The target is a thioredoxin family protein from Deinococcus: MRDQVRHLTDHDFDTAVQSGKWVVHFTSNNCPPCKAVKAIMAQLSGELPELSFGELNANDNLKTVMVQQVGGYPTVILYANGRPVDLLYGSKSASIYREKAQALAARG

The starting binder is a nanobody, numbered sequentially along its chain: DVQLQESGGGSVQAGGSLTLSCTASGLTSSNYAMGWYRQAPGKERELIATIFSRGNPNYKDSVQGRFIITRDNTGDNTKSTVTLQMNRLKPEDTAVYYCNTLNRSTREETWGQGTRVTVSS

Predicted starting complex, target first:
């Protein structure tokens, strides 16, 4: 059971997300709205322990950002077995993130 | 095959500016990302700036606000030129700088020959 957000890097991103259900927050250092999303991801990781939650800092992990085509922050991408299934650009409310995460958890 | 031609570089005093240029040819689509790596003596090569075909740049913190990456593509997407404008240079920016392309579908990379930048105090 995971109850916190894993820090992903260029070294481990592909291996981590290739299996299971992941909610990944792409963030950057100079990003005030990312603070709110970080707090929401931490909260949801406790509420939905069947999902894996990750965070990737773009400034330290430019290669993953380049491959995943993330062009703005915050961005939350939901993965099922390595494939992106939803993308949320910009800071959204906790209820929006929860709804999307619950939908990911319910997938077969 | 993708070919890279780098130019620019040289020696400059701290606080100065340099511009690096790299032309990629032999591109087969718009699905190539381009970027600049650098390697200081005794250190690992590090990616410092990236740019997509439509101009959304990302930077490592150590160069953010000082370096500007831009990209110009030919209309048929067979060539792209990226430029790295390096401002307010510091001695710690001394490194060999490599232009890089990444095919985002295959993960295949092509590297330039490297361009030395020396920043003296």
């Amino acid at each position: 059971m995971r109850d916190q957000v894993r820090h992903l890097t260029d070294h481990d991103f592909d291996t981590a997300v290739q299996s299971g259900k992941w909610v990944v927050h792409f963030t950057s250092n100079n990003c005030p709205p990312c603070k709110a999303v970080k707090a929401i991801m931490a909260q949801l990781s406790g509420e939905l322990p069947e999902l894996s939650f990750g965070e990737l800092n773009a400034n330290d992990n430019l290669k993953t950002v380049m491959v995943q085509q993330v062009g703005g922050y915050p961005t939350v991408i939901l993965y099922a077995n390595g494939r992106p299934v939803d993308l949320l650009y910009g800071s959204k409310s906790a209820s929006i993130y929860r709804e999307k995460a619950q939908a990911l958890a319910a997938r077969g | 095959d993708v070919q890279l031609q780098e130019s620019g570089g040289g020696s400059v005093q701290a606080g100065g500016s340099l511009t690096l240029s790299c032309t990629a040819s032999g591109l087969t689509s718009s699905n190539y990302a381009m970027g600049w790596y650098r390697q200081a003596p005794g250190k690992e090569r590090e990616l410092i700036a990236t740019i997509f075909s439509r101009g959304n740049p990302n930077y490592k913190d150590s160069v953010q606000g000082r370096f500007i990456i831009t990209r110009d593509n030919t209309g048929d997407n067979t060539k792209s030129t990226v430029t790295l404008q390096m401002n307010r240079l510091k001695p710690e920016d001394t490194a060999v700088y490599y232009c890089n392309t990444l095919n985002r579908s295959t993960r295949e990379e092509t590297w330039g020959q490297g361009t030395r930048v020396t920043v003296s105090s």

All structures and outcomes below are computed from a structural model rather than measured, so they are plausible but unverified predictions.

## Variant 1

Q: Up, down, or flat: where does predicted binding go with Thr50Phe/Asn58Tyr?

A: Down. In the binder's CDR2, Phe50 touches the same target residues as threonine, Leu62 and Met66. Tyr58 trades a hydrogen bond to target Tyr73 for contact with Val65 and bonds to the Val70 and Gly71 backbone. Despite gains elsewhere, binder Tyr59 and Arg107 lose their bonds to target Asn59 and Asp14, suggesting that the rings shift the fit. The starting design remains the current lead.

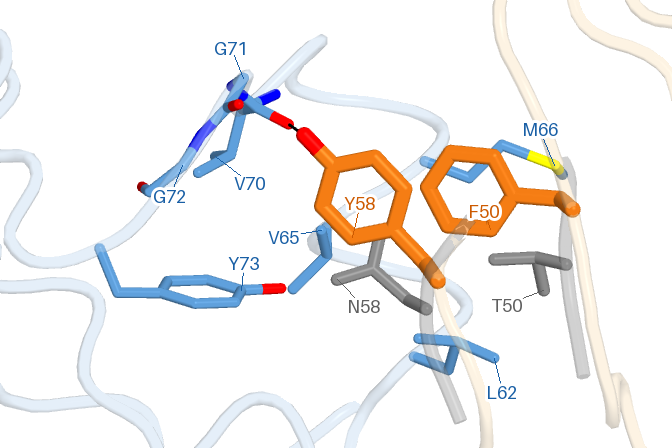
Thr50Phe/Asn58Tyr near target Leu62, Met66 and Tyr73, with old side chains gray, new ones orange and target residues blue. The close-ups each come from a single predicted structure, whose polar contacts are dashed; only those that persist from model to model count as bonds in the text.

## Variant 2

Q: How does Tyr59Leu/Arg107Phe change binding?

A: It sharply erodes predicted binding. In the current lead, the backbone of CDR2's Tyr59 bonds to target Asn59, while CDR3's Arg107 forms a salt bridge with target Asp14 and rests on Val67. Phenylalanine cannot supply that charge, a possible cause, although the model cannot place this variant reliably.

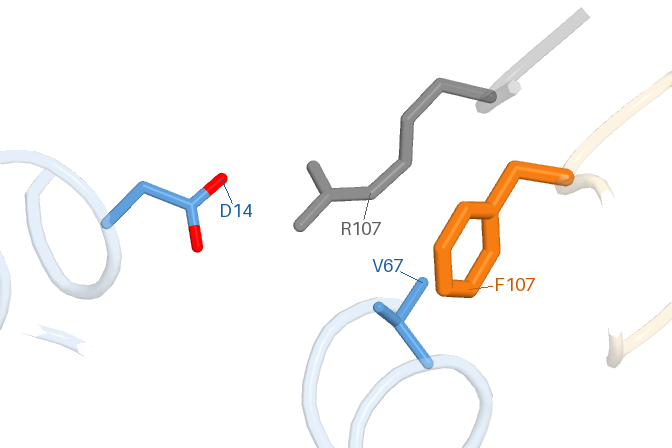
Arg107Phe beside target Asp14 and Val67.

## Variant 3

Q: With Asn58Gly/Tyr59Arg, is binding tightened or loosened?

A: Greatly loosened, the model predicts. Glycine removes the binder side chain that bonds to target Tyr73, and arginine replaces the neighboring ring with a flexible, charged group. Either might unsettle CDR2, but there is no dependable complex to inspect.

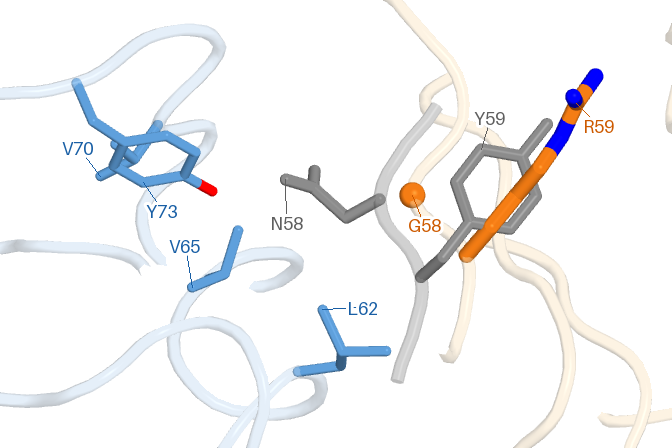
Asn58Gly/Tyr59Arg with target Leu62, Val65, Val70 and Tyr73.

## Variant 4

Q: What does Leu102Gln/Arg107Lys do to binding?

A: It weakens predicted binding severely, leaving the docking uncertain. In CDR3, polar glutamine replaces a leucine well suited to the target's hydrophobic Met66. Lysine keeps the positive charge but may not reproduce arginine's reach toward target Asp14. The two effects cannot be separated.

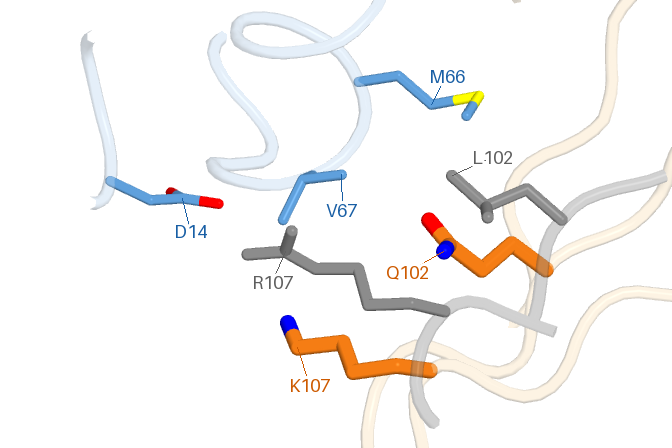
Leu102Gln/Arg107Lys with target Asp14, Met66 and Val67.

## Variant 5

Q: If we introduce Asn58Leu/Arg104Gln, should we expect the binder to improve?

A: No, expect a steep decline. Leucine cannot make binder Asn58's hydrogen bond to target Tyr73. Glutamine shortens CDR3's Arg104, which lies against target Gln69 and bonds to it. Disturbing these polar links may be the cost, though no trustworthy arrangement emerges to confirm it.

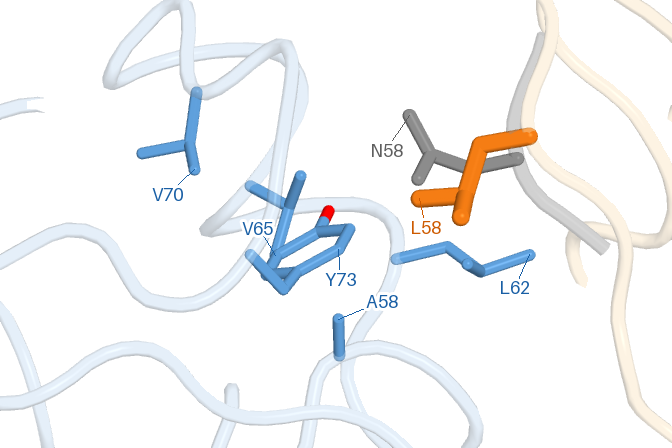
Asn58Leu among target Ala58, Leu62, Val65 and Tyr73.

## Variant 6

Q: Does Phe52Asp/Asn58Lys send predicted binding up or down, or leave it flat?

A: Down. CDR2's Phe52 covers target Met66, Gln69 and Val70, whereas aspartate reaches only Met66, a poor partner for a charge. Binder Lys58 meets target Val65 and bonds to the Val70 backbone, but gives up Tyr73. Hydrogen bonds from binder Tyr59 to target Asn59 and from Arg104 to target Gln69 also vanish, and the losses apparently outweigh the gains.

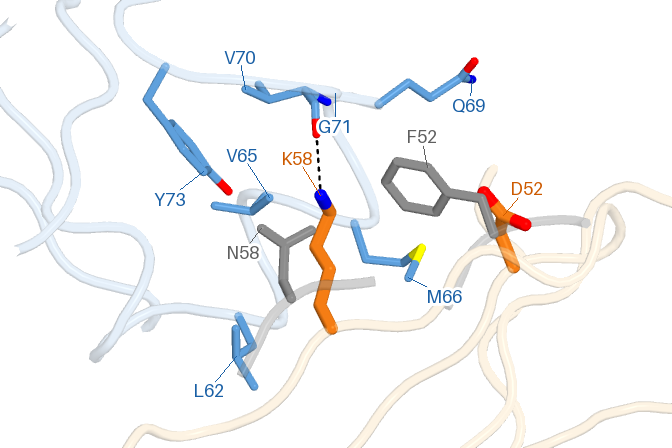
Phe52Asp/Asn58Lys with target Met66, Gln69, Val70 and Tyr73.

## Variant 7

Q: Briefly, how does Phe52Leu/Asn56Tyr change binding?

A: It boosts predicted binding, and this variant becomes the current lead. CDR2's Asn56 only grazes target Gly71, while tyrosine lies across Gly71, Gly72 and Tyr73. Binder Leu52 keeps just the Gln69 contact, and binder Asn58 gains contact with target Val65. The loop may sit better with its bulk redistributed, but neither mutation earns the credit alone.

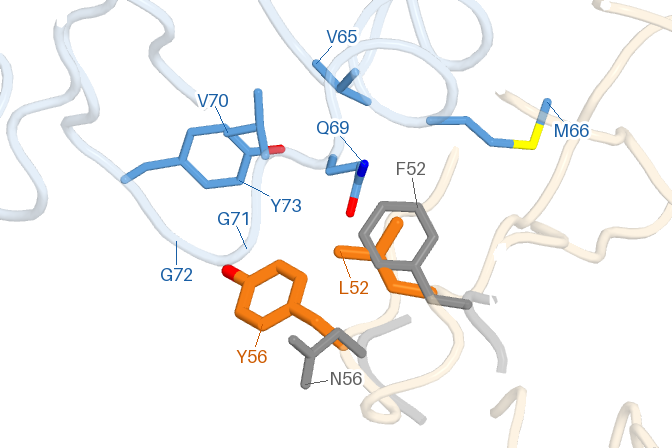
Phe52Leu/Asn56Tyr along target Gln69, Gly71, Gly72 and Tyr73.

## Variant 8

Q: Does Tyr56His/Tyr59Asp tighten or loosen binding?

A: It loosens it drastically, going by the prediction. Histidine offers a smaller, more polar ring to the target's Gly71 to Tyr73 stretch. Aspartate puts a charge on the binder residue whose backbone bonds to target Asn59. With no reliable placement, the cause stays open.

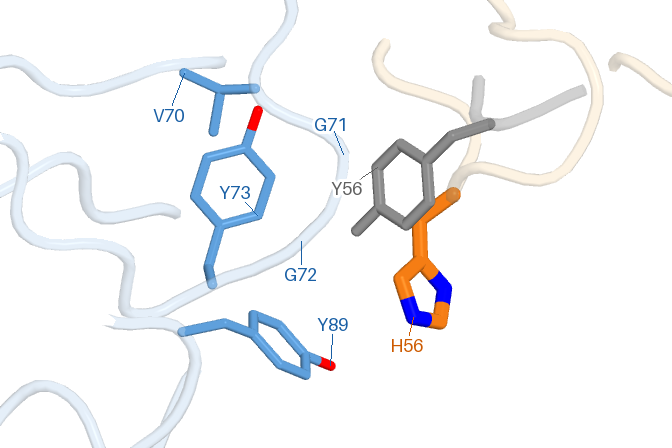
Tyr56His near target Gly71, Gly72 and Tyr73.

## Variant 9

Q: What does Tyr59Leu/Glu109Leu do to binding?

A: It greatly weakens predicted binding, and the model finds no convincing fit. CDR3's Glu109 pairs with target Lys63 through a salt bridge that leucine cannot form. That loss may compound the removal of the binder's Tyr59 ring.

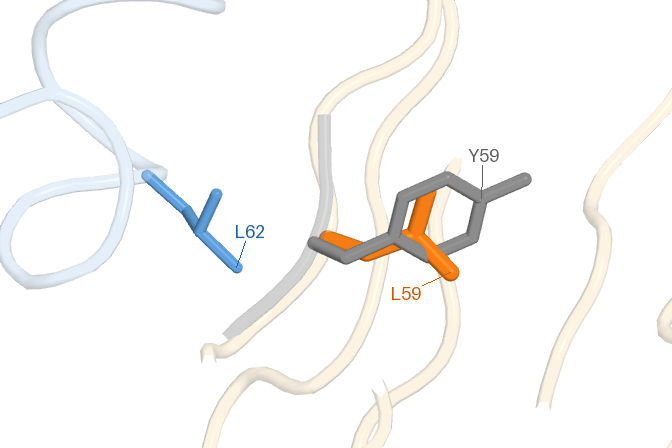
Tyr59Leu near target Leu62, with the variant overlaid on the current lead's pose.

## Variant 10

Q: Should we expect Asn31Lys/Tyr56Asp to improve the binder?

A: Yes, improvement is expected, and both mutations join the current lead. CDR1 position 31 has no lasting target contact before or after. Binder Asp56 keeps target Gly71 but releases Gly72 and Tyr73, so the ring's broad coverage appears dispensable. Meanwhile binder Asn58 gains a hydrogen bond to the target's Val70 backbone, which may account for the benefit.

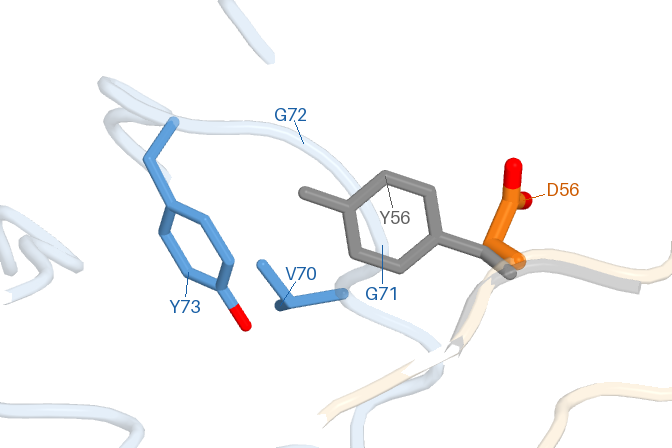
Tyr56Asp beside target Val70, Gly71, Gly72 and Tyr73.

## Variant 11

Q: Up, down, or flat: how does Leu102Ile/Glu109Leu affect predicted binding?

A: Far down. Binder Ile102 preserves leucine's contacts with target Met66 and Val67. Leu109, however, forfeits the salt bridge to target Lys63 and merely brushes Met66. The missing charge pair is the likelier explanation, consistent with variant 9, although neither variant tests it alone.

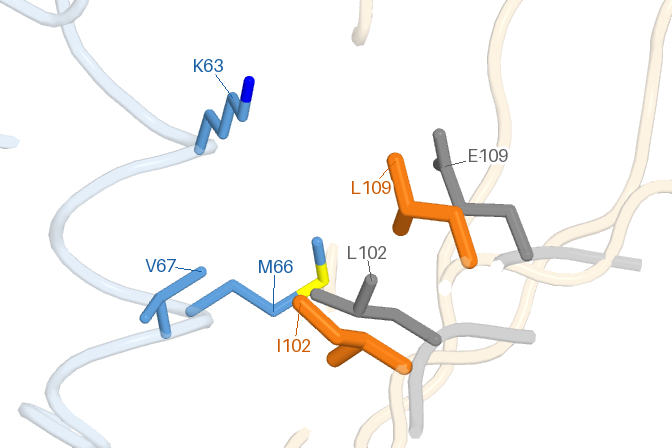
Leu102Ile/Glu109Leu with target Lys63, Met66 and Val67.

## Variant 12

Q: In short, how does Leu52Val/Asn58Asp change binding?

A: It erodes predicted binding badly. Binder Val52 still meets target Gln69. Asp58 retains the bond to target Tyr73, but shifts from Val65 to Leu62 and loses the Val70 backbone bond. Asparagine's side chain can donate a hydrogen bond and charged aspartate's cannot, which plausibly matters here.

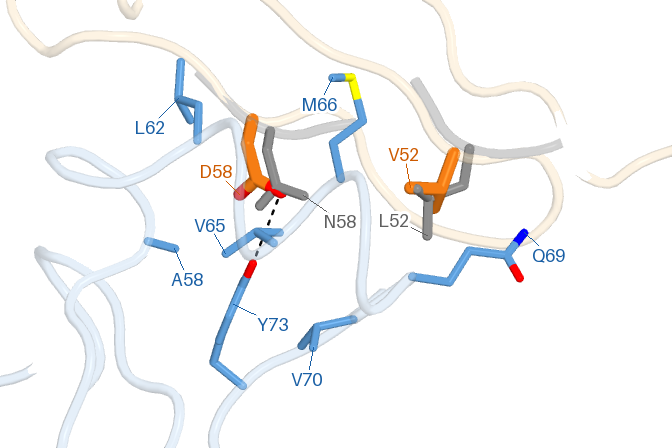
Leu52Val/Asn58Asp with target Leu62, Gln69, Val70 and Tyr73.

## Variant 13

Q: With Ala33Gly/Arg54Ser, is binding tightened or loosened?

A: Tightened, by the look of the model, so the current lead takes both mutations. CDR1's Gly33 gives up most of alanine's contact with target Met66, and CDR2 position 54 makes no consistent contact either way. Yet binder Leu52 now reaches Met66, and Arg104 reaches target Val67. Trimming side chains may let their neighbors settle closer.

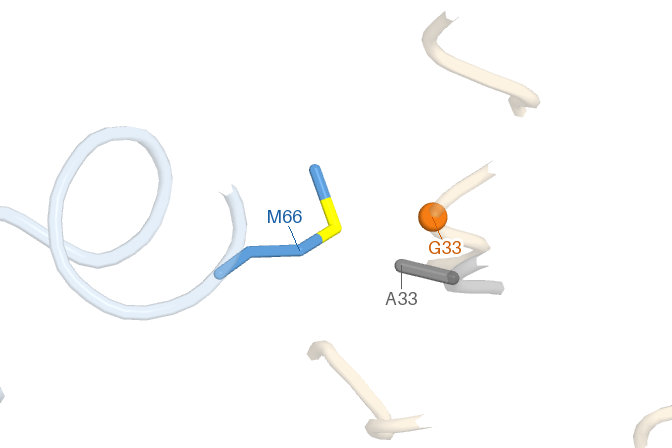
Ala33Gly beside target Met66.

## Variant 14

Q: What does Thr50Val/Asn58Leu do to binding?

A: It weakens predicted binding. Binder Val50 adds target Leu62 to its Met66 contact, and Leu58 nestles against target Ala58, Leu62 and Val65. But the hydrogen bonds to target Val70 and Tyr73 disappear, and binder Asp56 leaves Gly71. Target Gln69 bonds to binder Ser53 instead of Arg104. Extra hydrophobic contact seems a poor substitute for the asparagine's bonds.

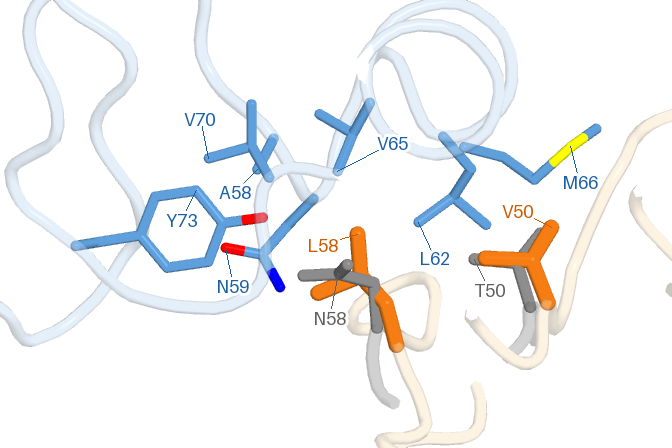
Thr50Val/Asn58Leu among target Ala58, Leu62, Val65 and Met66.

## Variant 15

Q: If we introduce Leu52Tyr/Asn58Trp, should the binder improve?

A: No, expect a large decline. Binder Leu52 fits against target Met66 and Gln69, while Asn58 bonds to Val70 and Tyr73. Large rings at both positions may crowd this surface, though the variant's position is too uncertain to show new contacts.

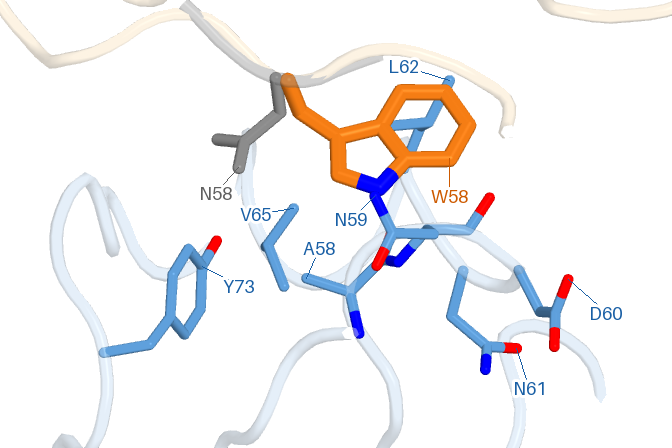
Asn58Trp near target Leu62, Val65 and Tyr73, with the variant superimposed on the current lead's pose.

## Variant 16

Q: Is predicted binding up, down, or flat with Asn58Tyr/Tyr59Leu?

A: Sharply down. Binder Tyr58 touches target Val65 and Tyr73 and bonds to the Gly72 backbone, but drops asparagine's hydrogen bonds. Leu59 loses the backbone bond to target Asn59. Although binder Ser53 gains bonds to target Gln69, Leu52 and Asp56 slip off target Met66 and Gly71, suggesting a displaced CDR2.

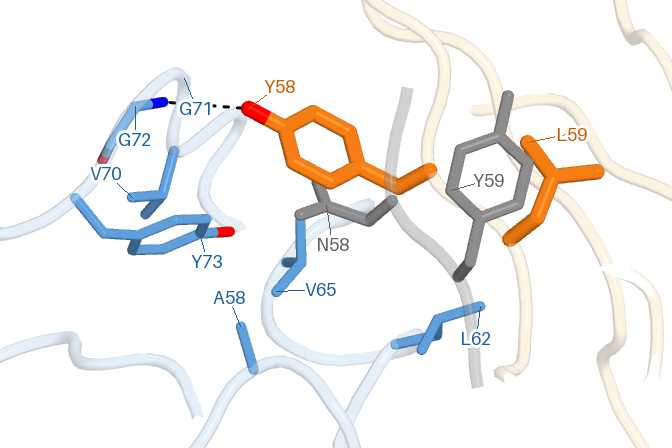
Asn58Tyr/Tyr59Leu with target Leu62, Val65, Gly72 and Tyr73.

## Variant 17

Q: How does Leu52Arg/Tyr59Ser change binding?

A: It strongly erodes predicted binding. The local contacts do not explain why: binder Arg52 keeps target Met66 and Gln69 and adds a bond to the latter's backbone, while Ser59 still bonds to target Asn59. The harm may be indirect, since binder Asp56 leaves target Gly71 and binder Asn58 loses its Val70 bond and its packing against Tyr73.

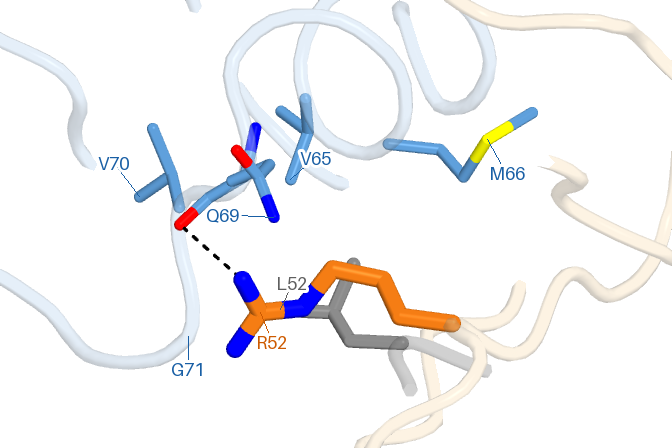
Leu52Arg near target Met66, Gln69 and Val70.

## Variant 18

Q: With Gly33Leu/Arg107His, is binding tightened or loosened?

A: Loosened, according to the model. Binder Leu33 gains hydrophobic contact with target Met66 and Val67, but the shorter, mostly neutral His107 holds neither Asp14 nor Val67. Binder Arg104 also loses its Val67 contact and Gln69 bond, though Ser53 picks up a bond to Gln69. The losses in CDR3 probably outweigh the added packing.

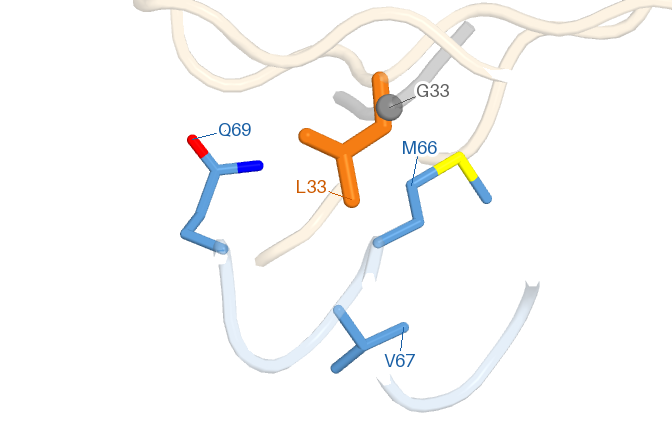
Gly33Leu beside target Met66, Val67 and Gln69.

## What the target wants

The best design is variant 13, which carries Asn31Lys/Ala33Gly/Phe52Leu/Arg54Ser/Asn56Asp and is predicted to bind far better than the start: DVQLQESGGGSVQAGGSLTLSCTASGLTSSKYGMGWYRQAPGKERELIATILSSGDPNYKDSVQGRFIITRDNTGDNTKSTVTLQMNRLKPEDTAVYYCNTLNRSTREETWGQGTRVTVSS

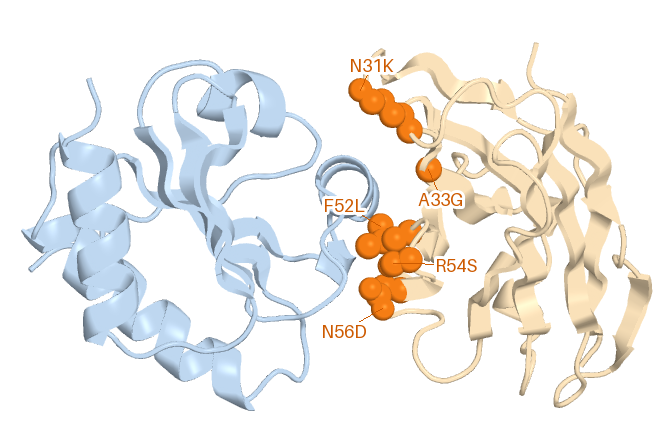
The final complex, with the target pale blue, the binder pale orange and side chains that differ from the start as orange spheres.

The predictions favor moderately sized side chains against the target helix bearing Leu62, Lys63 and Met66, supplied by binder Leu47, Thr50, Leu52 and Leu102. Around that patch they favor complementary charges in CDR3, with Arg107 facing target Asp14 and Glu109 facing target Lys63. Binder Arg104 adds a hydrogen bond to target Gln69, and framework Asp61 bonds to target Asn29.

At the target's Val70 to Tyr73 loop, they favor a compact amide, binder Asn58, which bonds to both the Val70 backbone and Tyr73. They also favor keeping binder Tyr59, even though its bond to target Asn59 uses only the backbone. Every variant replacing either residue fares worse, always alongside a second mutation. Small residues are accommodated at binder positions 33 and 56.

The predictions argue against removing the CDR3 charges, replacing the Tyr59 ring, or trading binder Asn58's hydrogen bonds for bulk, charge or hydrophobic contact.